The target is the molybdopterin synthase sulfur carrier subunit from a Hyphomonadaceae bacterium.

Target sequence: MAQFNVEIELYGAFRDFQQSGNIMLRLPIGANLAAIKAEFIAALKSHDPEFDSEALVEVSAFADDCTILGANYSLAGDAKLAILPPVNGG

Starting nanobody, numbered sequentially along the chain: QVQLVETGGGLVQAGGSLRLSCAASGSISDYNLLGWFRQAPGKEREFVATIVVIGDPTYYADSVKGRFTISRDNGKNMVYLQMHSLKPEDTAIYYCAASYNYEAFDTVPGWYWGQGTQVTVSS

All structures and binding outcomes here are computed predictions, and none has been tested by experiment.

## Variant 1: two CDR3 aromatics

With Y102->A and F105->Q in the binder, predicted binding is severely impaired. In the starting design, our first baseline, Y102 lies against target A61, I68, L84 and P85 and hydrogen-bonds to the P85 backbone, while F105 covers target T67 and I68. Without the two rings the binder cannot be placed reliably, which suggests that at least one is an anchor.

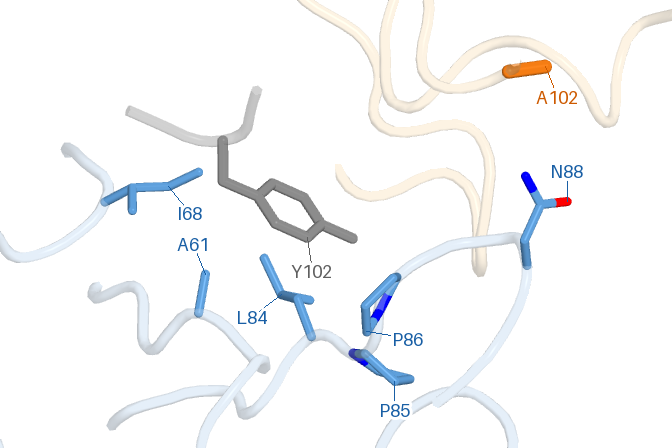
Y102->A overlaid on the baseline pose near target A61, I68, L84 and P85, with the old side chain gray, the new one orange and target residues blue. Here and below, any dashes link polar atoms that lie close in one sampled model; a bond that most other predictions lack is treated as absent in the text.

## Variant 2: positions 57, 106 and 108

P57->F, D106->N and V108->P give what is predicted to be a far better binder. None of the original residues touches the target steadily, but F57 in CDR2 now reaches target Y11, A82 and L84. Covering this hydrophobic patch probably explains the gain, although the two CDR3 mutations, still without steady contacts, could affect loop shape. All three enter the baseline.

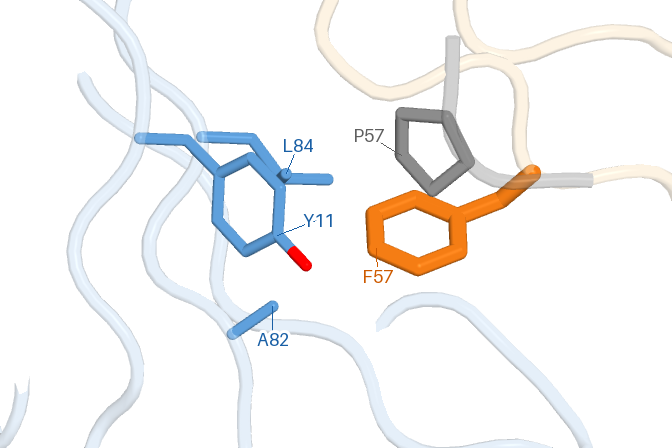
P57->F beside target Y11, A82 and L84.

## Variant 3: two tyrosines

The Y31->Q, Y102->H variant is modelled to engage the target much less strongly than the baseline. Binder position 31 loses only a glancing contact with target V87. The binder adopts a different pose, with H102 against target E39 and A43 and hydrogen-bonded to E39. The smaller, more polar ring may be unable to hold the site that Y102 occupies.

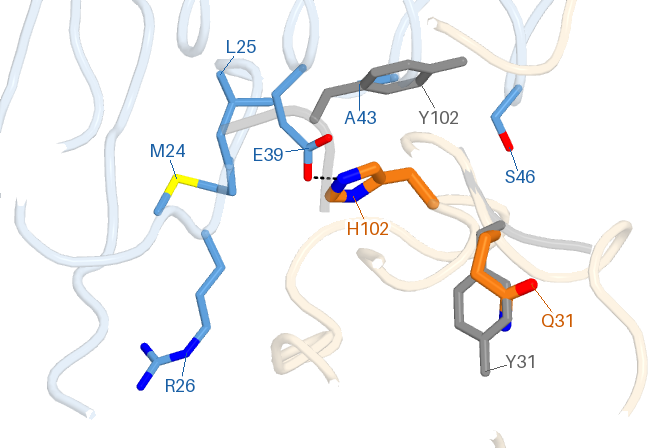
Y102->H and Y31->Q, with the old binder overlaid on the new pose near target L25, E39 and A43.

## Variant 4: positions 53 and 57

Variant V53->T, F57->P behaves in the prediction as a compromised binder. T53 only grazes target V87, and proline keeps target Y11 but gives up A82 and L84. Binder Y59 also loses its contacts with target D64, C66 and T67, and a new hydrogen bond from binder N106 to the C66 backbone apparently does not compensate. This fits a need for reach at position 57, without isolating it.

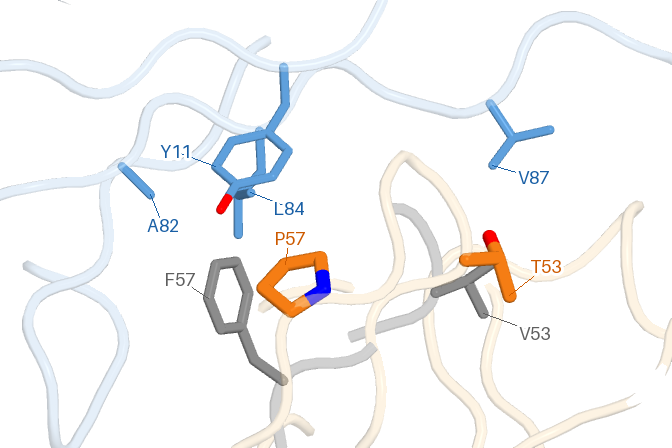
F57->P and V53->T with target Y11, A82, L84 and V87.

## Variant 5: positions 52, 53 and 101

Against the baseline, V52->I, V53->T and N101->L together are computed to be far worse. The pose shifts: I52 trades target L84 for P28 and E39, T53 leaves target V87, and L101 meets target L25, E39, A42 and A43. The added leucine may favor a competing surface, so new contacts need not mean a better interface.

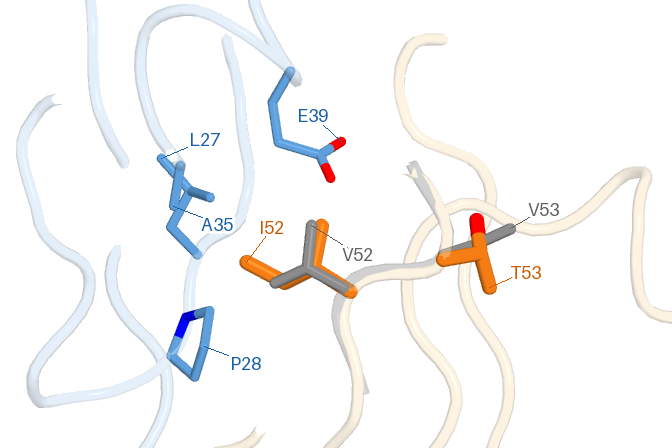
V52->I and V53->T, with the old binder overlaid on the new pose near target P28 and E39.

## Variant 6: a mutation in each CDR

N32->F, Y59->L and Y102->M are expected to make the nanobody bind far worse. In the baseline these residues hydrogen-bond to the target backbone at V87, D64 and P85, respectively. The nonpolar replacements lack equivalent side-chain groups, which may be why no dependable pose emerges.

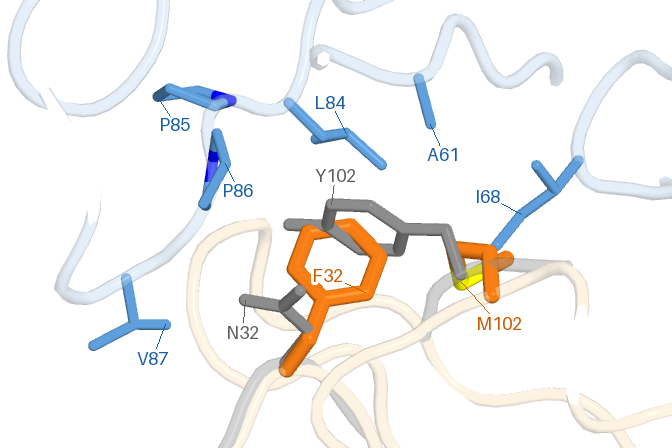
Y102->M and N32->F overlaid on the baseline pose near target A61, L84, P85 and V87.

## Variant 7: positions 30, 52 and 102

Under D30->R, V52->I and Y102->P, predicted binding is greatly impaired. In the baseline, D30 merely brushes target V87 and N88, and V52 rests on target L84. The variant has no trustworthy pose. Proline is the likeliest cause, since it removes the well-connected tyrosine ring and constrains the CDR3 backbone.

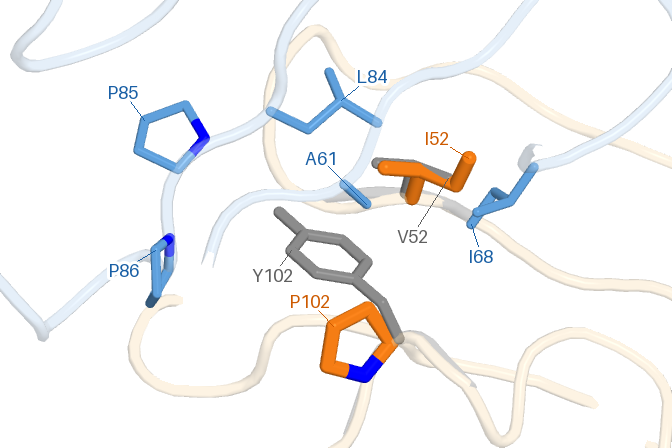
Y102->P and V52->I overlaid on the baseline pose near target A61, I68, L84 and P85.

## Variant 8: positions 32 and 105

N32->Y with F105->L is predicted to give a much poorer binder. Y32 lies against target P86 and V87 but lacks asparagine's hydrogen bond to the V87 backbone. L105 still covers target T67 and I68, while binder V52 loses target L84. Extra packing may be a poor exchange for that hydrogen bond, though the lost ring at 105 could also matter.

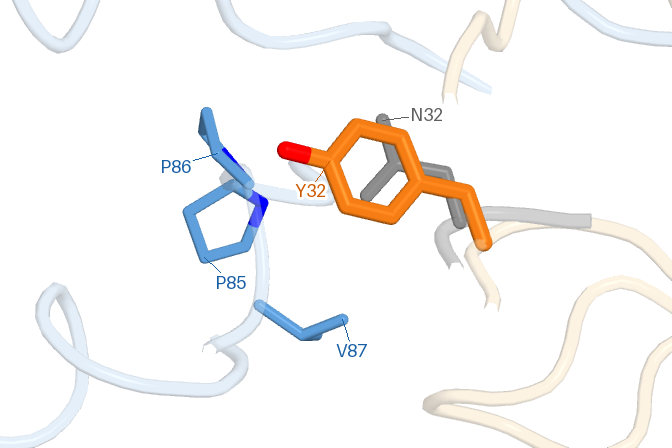
N32->Y beside target P85, P86 and V87.

## Variant 9: positions 30, 52 and 100

The D30->S, V52->I, Y100->R variant is modelled to engage the target less strongly than the baseline. I52 keeps target L84 and adds I68, while S30 and R100 only skim the target's C-terminal tail. These contacts do not explain the decline.

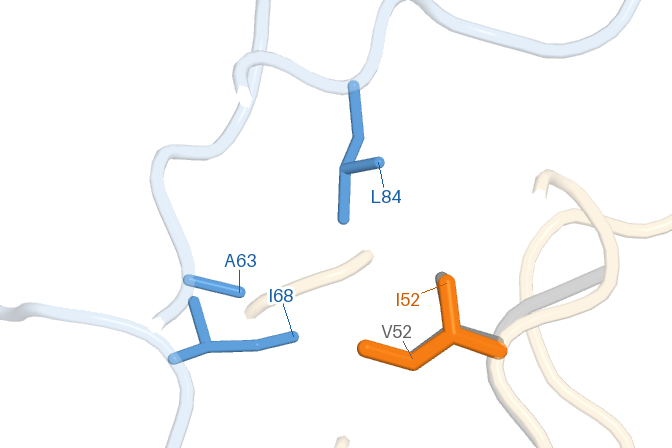
V52->I beside target A63, I68 and L84.

## Variant 10: two phenylalanines

Variant F57->M, F105->Y behaves in the prediction as an improved binder. M57 retains target Y11, A82 and L84, Y105 retains target T67 and I68, and binder Y59 gains target I68. Flexible methionine may fit its patch more closely, or tyrosine's hydroxyl may suit a partly exposed site, but the contacts cannot distinguish these ideas. Both mutations join the baseline.

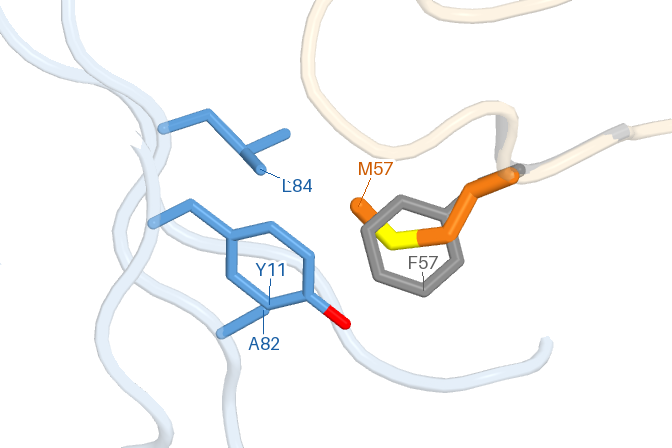
F57->M beside target Y11, A82 and L84.

## Variant 11: positions 32, 54 and 105

Compared with the new baseline, N32->M, I54->T and Y105->G are computed to be far worse. They remove the amide that bonds to target V87, shrink the side chain lying on target Y11, G12, L84 and P85, and take the ring off target T67 and I68. No reliable pose remains, plausibly because all three CDRs lose support together.

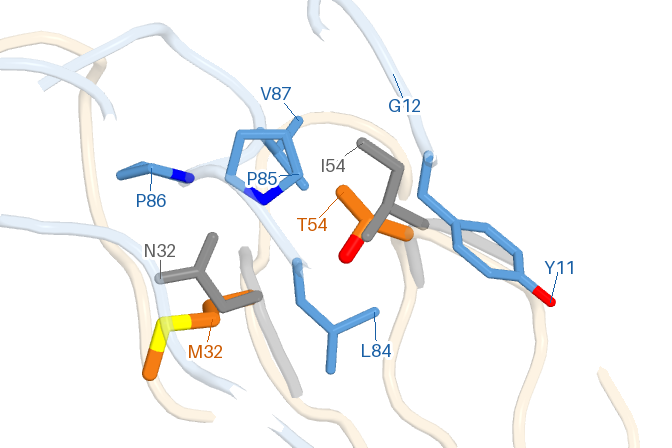
I54->T and N32->M overlaid on the baseline pose near target Y11, G12, L84, P85 and V87.

## Variant 12: two CDR2 side chains

V53->Y and M57->L are expected to leave binding about the same. Y53 contacts target V87 as valine does, and L57 keeps target Y11 and L84. Contact is lost between position 57 and target A82, and between binder I54 and target G12. Both mutated sites seem to tolerate some variety in hydrophobic shape. The baseline keeps V53 and M57.

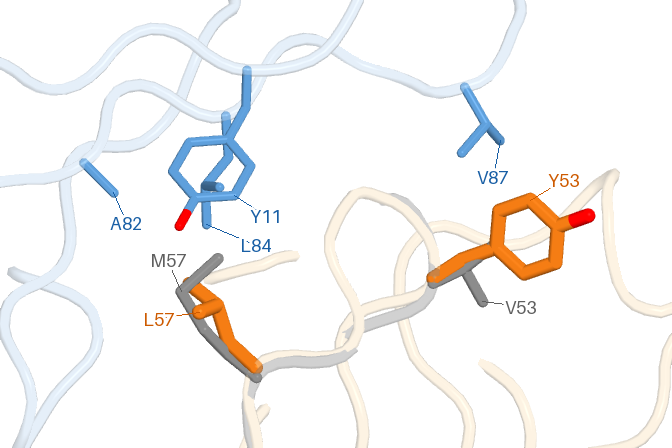
M57->L and V53->Y with target Y11, A82, L84 and V87.

## Variant 13: positions 54 and 102

With I54->W and Y102->I, predicted binding is sharply impaired. W54 keeps isoleucine's partners and adds a hydrogen bond to the target P85 backbone. I102 still touches target A61, I68 and L84 but loses both packing and hydrogen bonding at P85. Perhaps a bond from position 54 cannot replace the tyrosine's, or tryptophan is too bulky here.

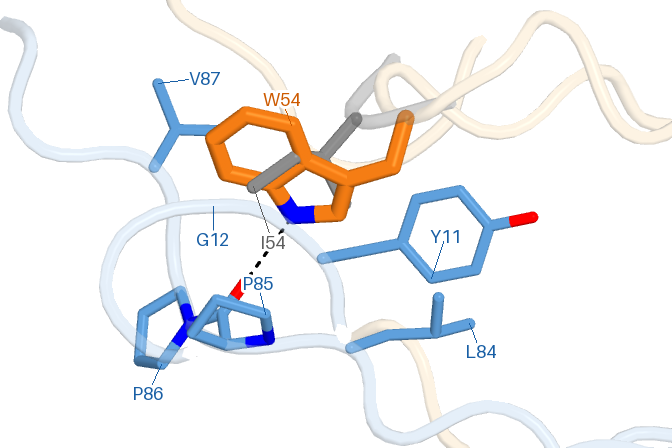
I54->W beside target Y11, G12, L84 and P85.

## Variant 14: positions 32 and 102

N32->I with Y102->D is predicted to give a far poorer binder. The side chains that hydrogen-bond to target V87 and P85 are both replaced, and the binder cannot be positioned with confidence. In the old pose, aspartate would also put a charge against target A61, I68 and L84, probably at a high desolvation cost.

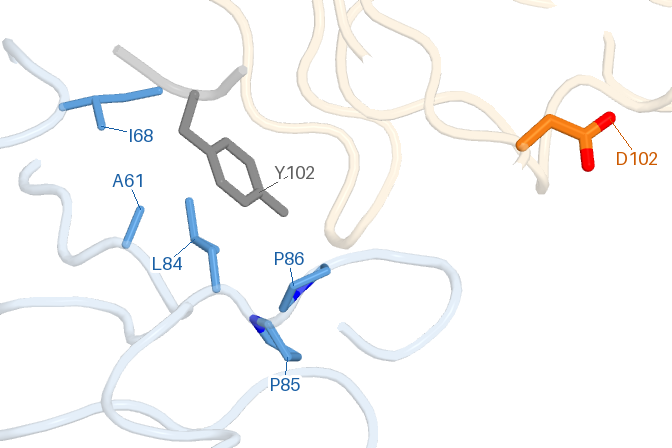
Y102->D overlaid on the baseline pose near target A61, I68, L84 and P85.

## Variant 15: positions 53 and 105

The V53->M, Y105->Q variant is modelled to engage the target far less strongly than the baseline. M53 keeps target V87, while Q105 loses target T67 but stays on I68 and hydrogen-bonds to its backbone. Binder L33 gains target I68 as binder Y59 loses it, and binder I54 loses target G12. Since variant 12 tolerates a large residue at 53, the missing ring at 105 is the likelier cause.

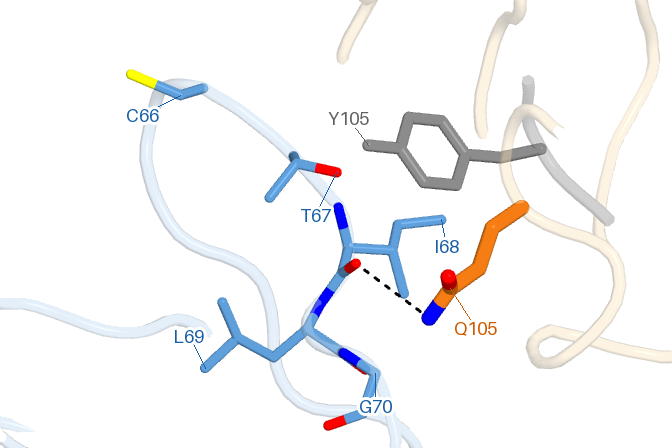
Y105->Q beside target C66, T67, I68 and L69.

## Variant 16: positions 29, 57 and 105

Variant S29->D, M57->F, Y105->F behaves in the prediction as a badly compromised binder. The mutated positions keep their partners, and binder Y59 exchanges target I68 for D65. Restoring the phenylalanines undoes the gain of variant 10, but the drop is larger than that gain, suggesting a further cost from D29. That residue only grazes target V87, so the contacts do not show why.

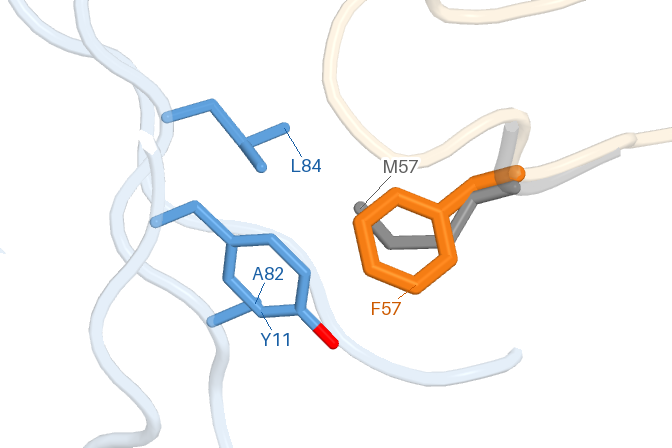
M57->F beside target Y11, A82 and L84.

## What the target wants from a binder

The best design is variant 10, which carries P57->M, F105->Y, D106->N and V108->P. It is predicted to bind far better than the start, through a confidently modelled interface.

Final sequence: QVQLVETGGGLVQAGGSLRLSCAASGSISDYNLLGWFRQAPGKEREFVATIVVIGDMTYYADSVKGRFTISRDNGKNMVYLQMHSLKPEDTAIYYCAASYNYEAYNTPPGWYWGQGTQVTVSS

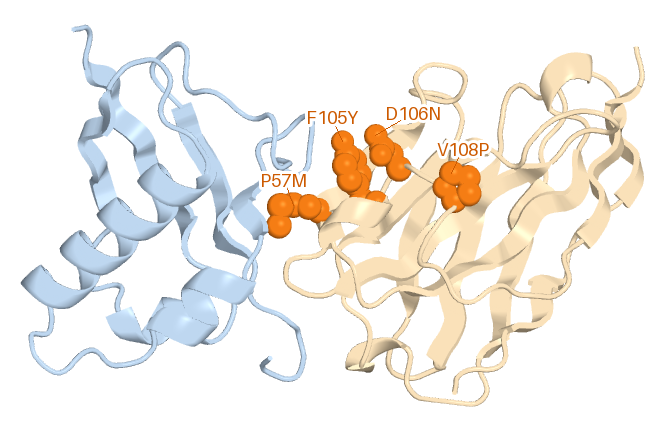
The final complex, with the target pale blue, the binder pale orange and side chains that differ from the start as orange spheres.

The predictions favor a binder that covers the hydrophobic surface around target Y11, I68, L84 and P85 while hydrogen-bonding to the nearby backbone. Because the mutations come in groups, the role of each position is an inference.

Binder Y102 does both jobs, and every variant replacing it is predicted to be far worse. Binder N32 and Y59 supply the other hydrogen bonds, to target V87 and D64. In CDR2, the predictions favor isoleucine at 54 and a sizeable hydrophobic residue at 57, such as methionine or leucine, while 53 appears to accept valine or tyrosine. Position 105 seems to need an aromatic ring over target T67 and I68, with tyrosine in the best design.

The predictions argue against removing the rings at binder positions 102 and 105, trading N32 for hydrophobic or aromatic bulk, and returning to proline at 57. Isoleucine at 52, threonine at 53 and aspartate at 29 also deserve caution, since they appear only in variants predicted to bind less well.